Interviewer: The target is an XRE family transcriptional regulator from Brachyspira.

Target sequence: MEKNGGEIIRELRLKKGLTIKEVAEKIGVHYVFLSRLERNLEKPAEDTVIKLANLLEYKSDVNILIASFGRVPKSIEKIILDDPELINQLPQFYKNVKRRKNNK

Starting minibinder: MTWEEFLASPAYQEALGDAEKAESLTIFFVLDTPLSTREMIARLEEFRREFPGEPDVEEVLASLYAEIQ

A model of the two together, with the target as the first chain:
Amino acid sequence: MEKNGGEIIRELRLKKGLTIKEVAEKIGVHYVFLSRLERNLEKPAEDTVIKLANLLEYKSDVNILIASFGRVPKSIEKIILDDPELINQLPQFYKNVKRRKNNK
Amino acid sequence: MTWEEFLASPAYQEALGDAEKAESLTIFFVLDTPLSTREMIARLEEFRREFPGEPDVEEVLASLYAEIQ
Repeated sequence: MEKNGGEIIRELRLKKGLTIKEVAEKIGVHYVFLSRLERNLEKPAEDTVIKLANLLEYKSDVNILIASFGRVPKSIEKIILDDPELINQLPQFYKNVKRRKNNK
Repeated sequence: MTWEEFLASPAYQEALGDAEKAESLTIFFVLDTPLSTREMIARLEEFRREFPGEPDVEEVLASLYAEIQ
């Protein structure tokens, strides 16, 4: 099972030896908000997720982390809206990606 | 670290003369420890019995109570 966004953030923070207090101060949020974020009780703004990803040195595409909190990343939204043909093709692309994962 | 080890820790024992410091140490220990919401509530309610009226503990407890409503 894939880890949710809050679990990913908590694991990265603990690996770096940082406290909730330190991270909250560095990214400019209240520590209660960060605690709730790590427990998947918040839907943080994309900018907050990007600050966390940068601070904690998230190694994958930050869009994956943004999506793990239930948001369509702004860069992806822009691509989809700029070209209606991508909307038409997206269901088939999704099926192709899903089949590769299932065949693994 | 267990709750009991935290309460016995030199840092916490030194802070007992300053409720605001004890409050801060307790809140961040609880939030940094992998506890359930109910476990976090129990720890902070224990602190509140010893140090009633601390505003940050009340704020955190209010948030935690809302999580189980």

Designer: The structures and outcomes here are computed, not measured, so real binding may differ.

Interviewer: The first trial is E23S/L31H. The binder's Glu23 has no steady contact, while its Leu31 lies against the target's Tyr31 and Ser35 and makes a backbone hydrogen bond with Arg10. Is binding up, down or flat?

Designer: Down, in the prediction, so the starting design remains the running best. The variant has no reliable pose, and I cannot separate the two substitutions.

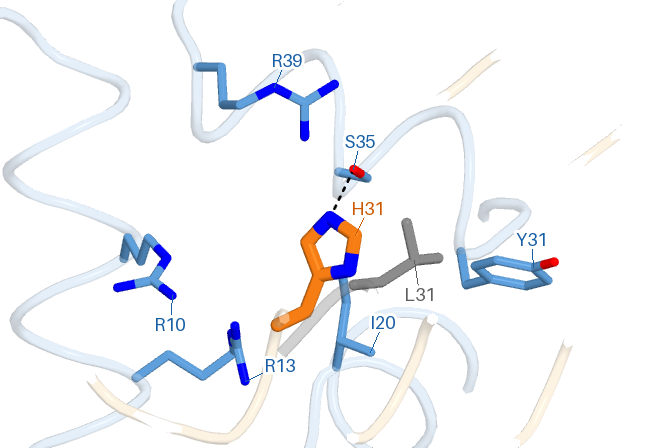
L31H, with the old side chain in gray, the new one in orange, and target residues including Arg10, Tyr31 and Ser35 in blue. The close-ups each come from a single predicted structure, whose polar contacts are dashed; a bond that most other predictions lack is treated as absent in the text.

Interviewer: How does L31K alone, replacing that same leucine, change affinity?

Designer: It probably lowers it sharply, leaving no convincing placement. A positive charge may be unwelcome near the target's Arg10.

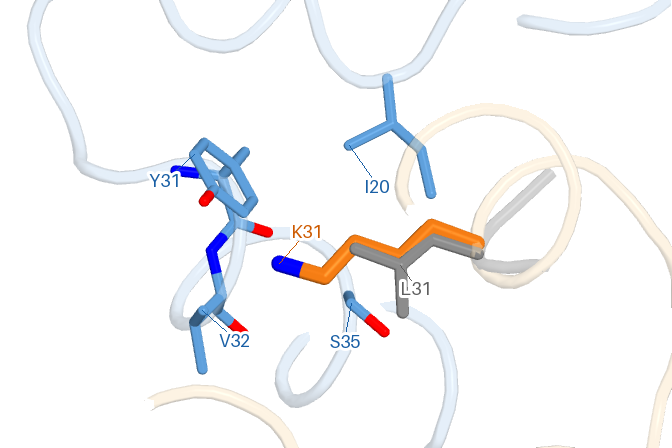
L31K laid onto the earlier pose, with the target's Ile20, Tyr31, Val32 and Ser35.

Interviewer: The binder's Phe28 rests on the target's Lys21 and Tyr31, and its Val60 grazes Tyr31 and Val32. Following F28Q/V60F, how does it compare with the running best?

Designer: It is predicted to bind worse, and its pose is uncertain. Losing one aromatic ring or accommodating the other could be responsible.

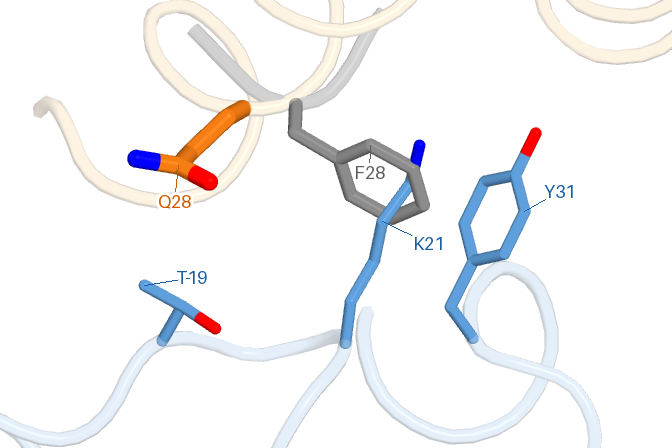
F28Q beside the target's Thr19, Lys21 and Tyr31.

Interviewer: Can you tell me whether F28N/V60L, at those same positions, improves or worsens binding?

Designer: It improves predicted binding and becomes the running best. Asn28 sits against the target's Thr19, while Leu60 still only brushes Tyr31 and Val32. The binder's Asp56 gains a salt bridge to Lys21, Leu31 reaches Ile20, and Asp32 meets Leu14 but loses its hydrogen bond to Ile20's backbone. The binder seems to settle differently, though neither substitution can take sole credit.

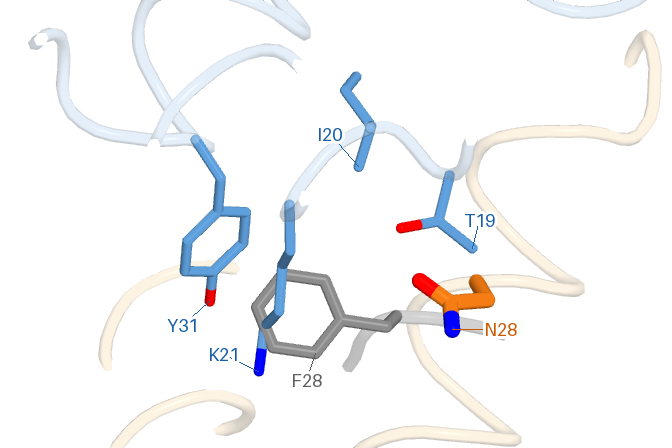
F28N with the target's Thr19, Ile20, Lys21 and Tyr31.

Interviewer: L60W/E67D changes that lightly touching leucine and the binder's Glu67, which forms salt bridges with the target's Arg36 and Arg39 and leans on Leu41. Is my colleague right that it binds more poorly than the running best?

Designer: Yes, far more poorly by prediction, with no dependable pose. Aspartate may be too short to reach the arginines, tryptophan may be too bulky, or both.

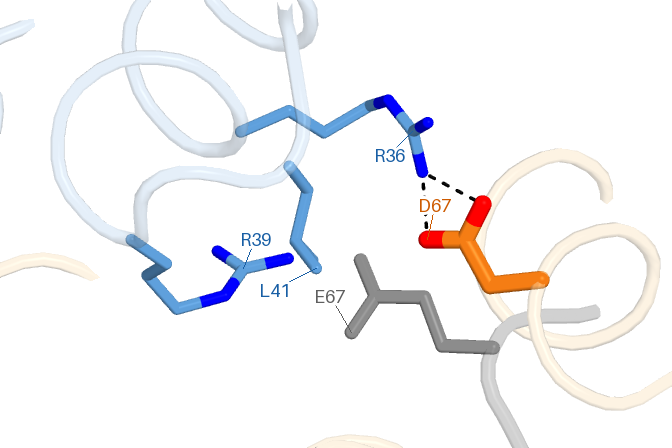
E67D with the target's Arg36, Arg39 and Leu41.

Interviewer: The binder's Asn28 contacts the target's Thr19. Weaker or stronger with N28D?

Designer: Weaker, as modelled. Asp28 still meets Thr19, but the binder's Asp56 loses its hold on Tyr31, and Glu59 leaves the target's His30. Perhaps another negative charge, one helical turn from the binder's Asp32, disturbs the fit.

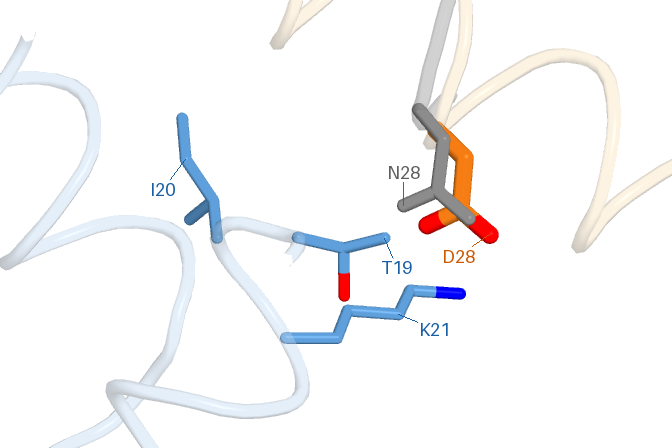
N28D with the target's Thr19, Ile20 and Lys21.

Interviewer: The binder's Asp56 pairs with the target's Lys21, and has both packing and a backbone hydrogen bond with Tyr31. Up, down or flat after D56H?

Designer: Far down, in the prediction. His56 only skims Tyr31, and the salt bridge and hydrogen bond are gone. Histidine presumably cannot replace a compact negative group beside the lysine.

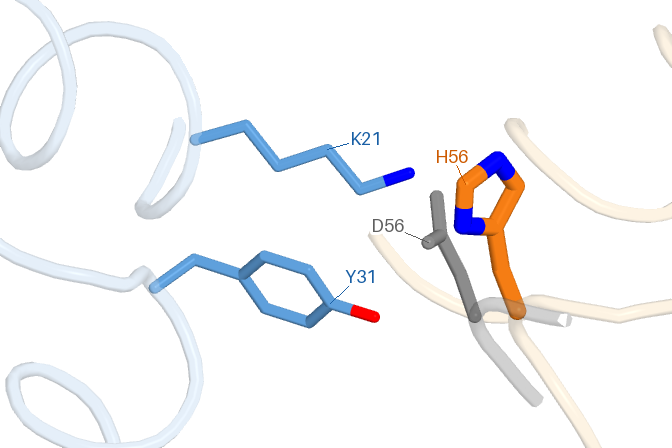
D56H with the target's Lys21 and Tyr31.

Interviewer: How does N28S, shortening the residue against the target's Thr19, change affinity?

Designer: It probably leaves it about unchanged, and Asn28 stays. Serine hardly reaches Thr19, while the binder's Asp56 adds packing against Lys21. Close contact with Thr19 seems dispensable when the side chain is small and neutral.

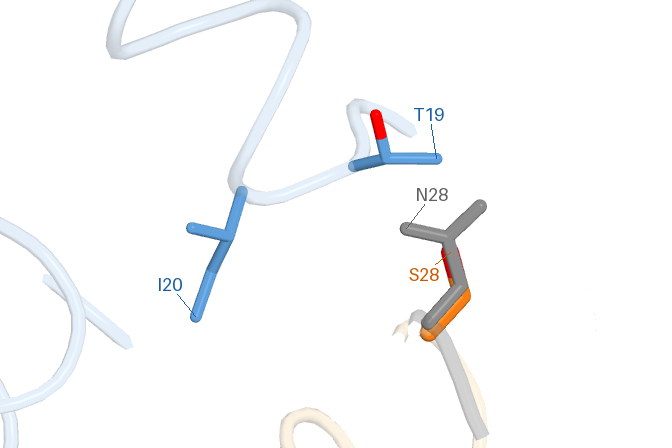
N28S with the target's Thr19 and Ile20.

Interviewer: Met40, on the binder's fourth helix, lies against the target's Arg39. How does M40E compare with the running best?

Designer: It is expected to bind much worse, and no clear pose emerges. Glutamate beside arginine sounds attractive, but methionine may supply nonpolar packing against the arginine's stem or within the binder itself.

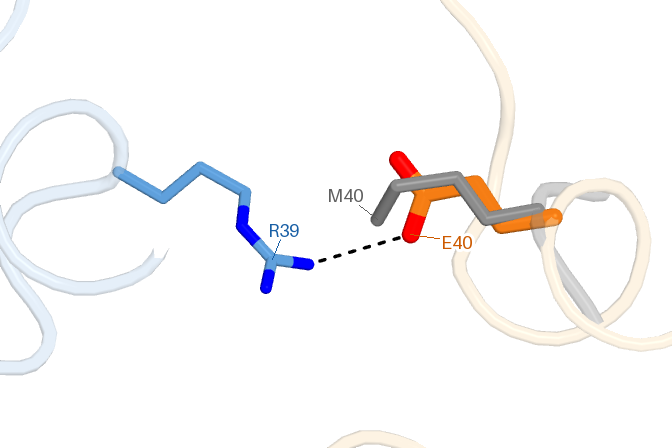
M40E beside the target's Arg39.

Interviewer: Does D56I, replacing the aspartate that holds the target's Lys21 and Tyr31, improve or worsen binding?

Designer: It worsens computed binding. Ile56 makes only glancing contact with either. The binder's Glu59 gains a hydrogen bond to Tyr31 but leaves His30 and Val32, and Leu31 leaves Ser35. A branched, nonpolar side chain apparently cannot make up for the aspartate's polar bonds.

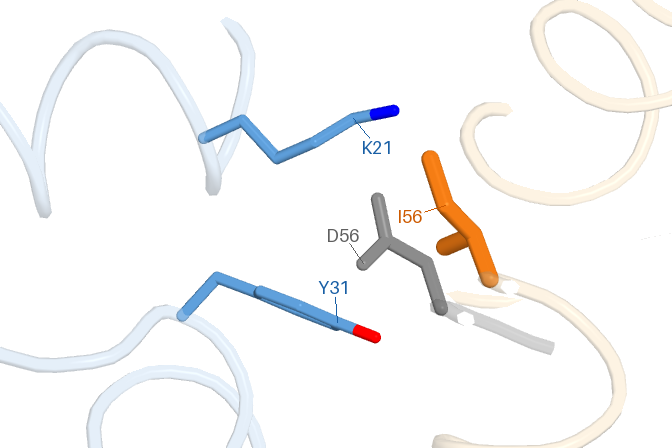
D56I with the target's Lys21 and Tyr31.

Interviewer: D56E/E67K alters the binder's salt-bridge partners for Lys21 and for Arg36 and Arg39. My colleague expects poorer binding. Do you agree?

Designer: Yes, the prediction is far poorer, without a trustworthy pose. Lysine facing arginines should be repelled, but the longer side chain at 56 may also contribute.

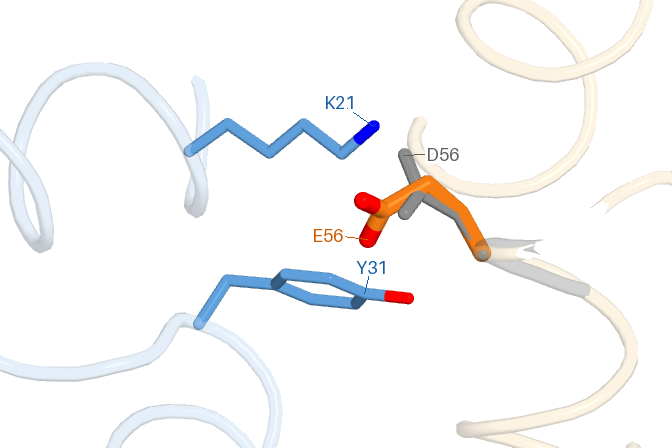
D56E laid onto the earlier pose, with the target's Lys21 and Tyr31.

Interviewer: The binder's Asp32 has a salt bridge with the target's Arg13, a backbone hydrogen bond with Arg10, and contact with Leu14. Weaker or stronger with D32G?

Designer: Much weaker, as predicted, and the binder's placement becomes uncertain. Glycine removes the charge and the packing, and may also loosen the end of the binder's third helix.

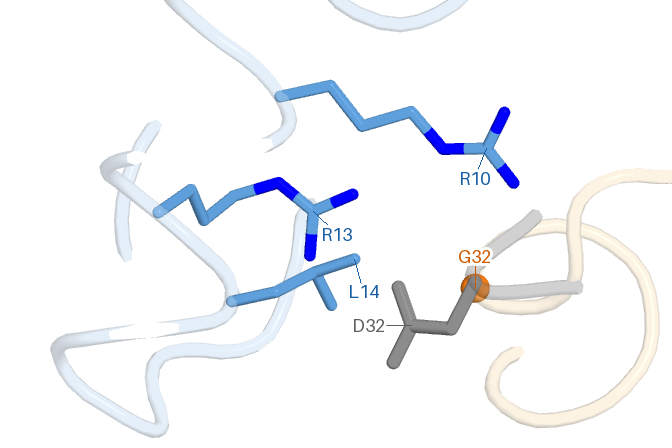
D32G laid onto the earlier pose, with the target's Arg10, Arg13 and Leu14.

Interviewer: Ser24, on that helix, just brushes the target's Lys21. Up, down or flat after S24N?

Designer: Up, by prediction, and it joins F28N/V60L in the running best. Asn24 forms a hydrogen bond with Lys21, probably because its amide reaches farther than serine's hydroxyl.

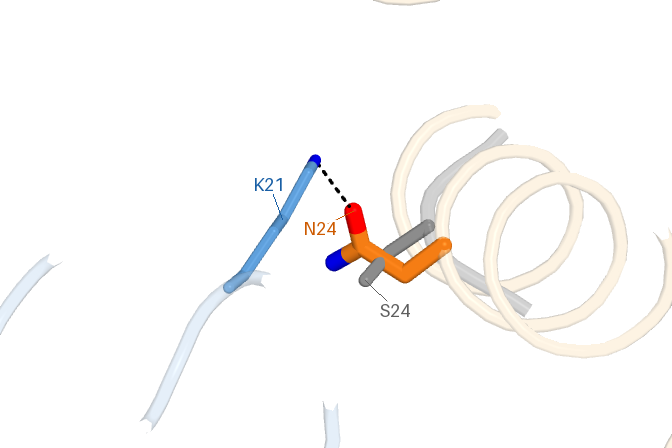
S24N beside the target's Lys21.

Interviewer: The binder's Leu31 now touches the target's Ile20, Tyr31 and Ser35, and retains its backbone hydrogen bond with Arg10. How does L31H alone change affinity?

Designer: It probably raises it, and is carried forward. His31 keeps the Arg10 bond and the packing on Ile20 and Ser35, adding a hydrogen bond to Ser35 and a backbone one with Arg13. It leaves Tyr31, against which the binder's Leu60 now packs. A ring that can hydrogen bond seems to suit this partly polar patch. The first trial's different result could reflect E23S or the substitutions adopted since.

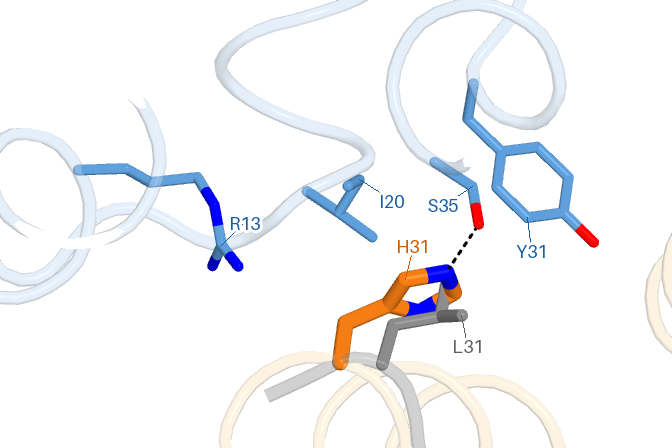
L31H with the target's Arg13, Ile20, Tyr31 and Ser35.

Interviewer: H31F/D56E replaces that histidine, bonded to the target's Ser35, and the aspartate engaging Lys21 and Tyr31. How does it compare with the running best?

Designer: It is predicted to bind far worse. Phe31 keeps the backbone bonds and packing, and adds contact with Tyr31, but cannot hydrogen bond to Ser35. Glu56 retains the Lys21 salt bridge but loses Tyr31, and the binder's Glu59 leaves His30. Either substitution could be costly, though the contacts suggest that charge alone is insufficient at 56.

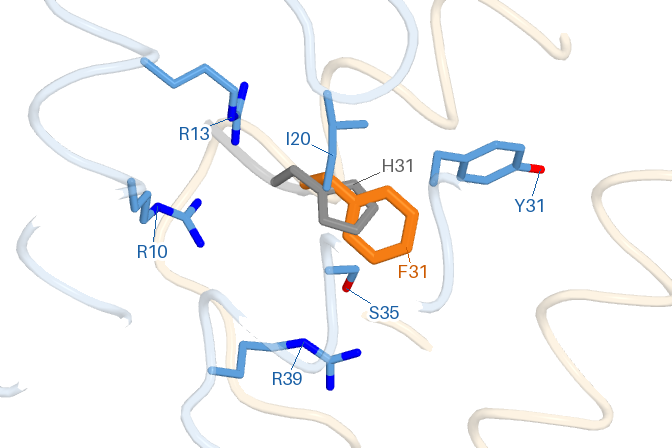
H31F with target residues including Arg10, Arg13, Ile20, Tyr31 and Ser35.

Interviewer: With D56Y, again replacing the partner of the target's Lys21 and Tyr31, is binding weaker or stronger?

Designer: Weaker, in the model. Tyr56 packs against both and preserves the backbone hydrogen bond with Tyr31, so the missing salt bridge is the likely cost.

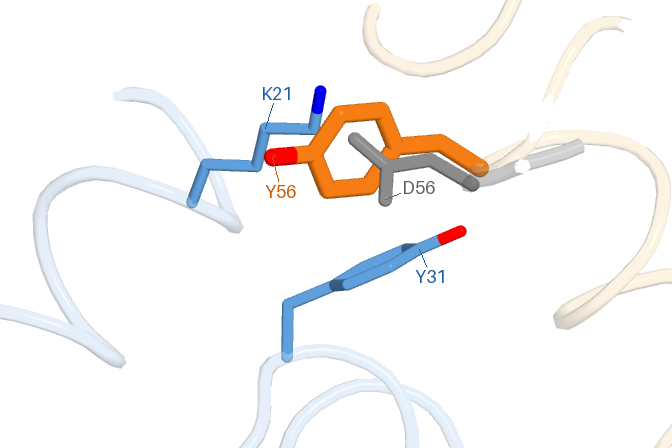
D56Y with the target's Lys21 and Tyr31.

Interviewer: Which design is best overall?

Designer: The one carrying S24N/F28N/L31H/V60L, which has a confidently modelled interface and is predicted to bind far better than the start.

Final sequence: MTWEEFLASPAYQEALGDAEKAENLTINFVHDTPLSTREMIARLEEFRREFPGEPDVEELLASLYAEIQ

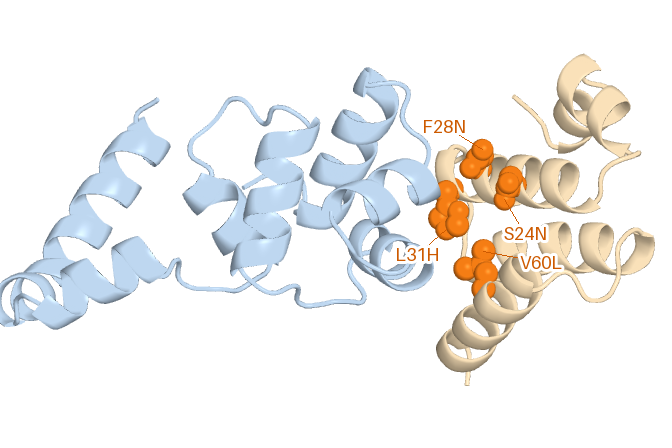
The final complex, with the target in pale blue, the binder in pale orange, and side chains that differ from the start as orange spheres.

Interviewer: What does this target want from a binder?

Designer: The predictions favor acidic side chains facing its positive charges: Asp32 for the target's Arg13, Asp56 for Lys21, and Glu67 for Arg36 and Arg39, although position 67 is never varied alone. Asp56 seems to offer both the charge and the length to engage Lys21 and Tyr31 together.

They also favor neutral hydrogen-bonding residues, with Asn24 reaching the target's Lys21 and, in this background, His31 reaching Ser35. Position 28, near Thr19, suits a small neutral residue such as asparagine or serine. The binder's Ile27 and Leu60 provide nonpolar packing on the target's Tyr31, Met40 does so on Arg39, and Glu59 contacts His30 and Val32.

The predictions argue against lysine at 31, glycine at 32, an acid at 28 or 40, and replacing Asp56. Large aromatics at 60, and aspartate or lysine at 67, also look unpromising, though that evidence comes only from paired substitutions.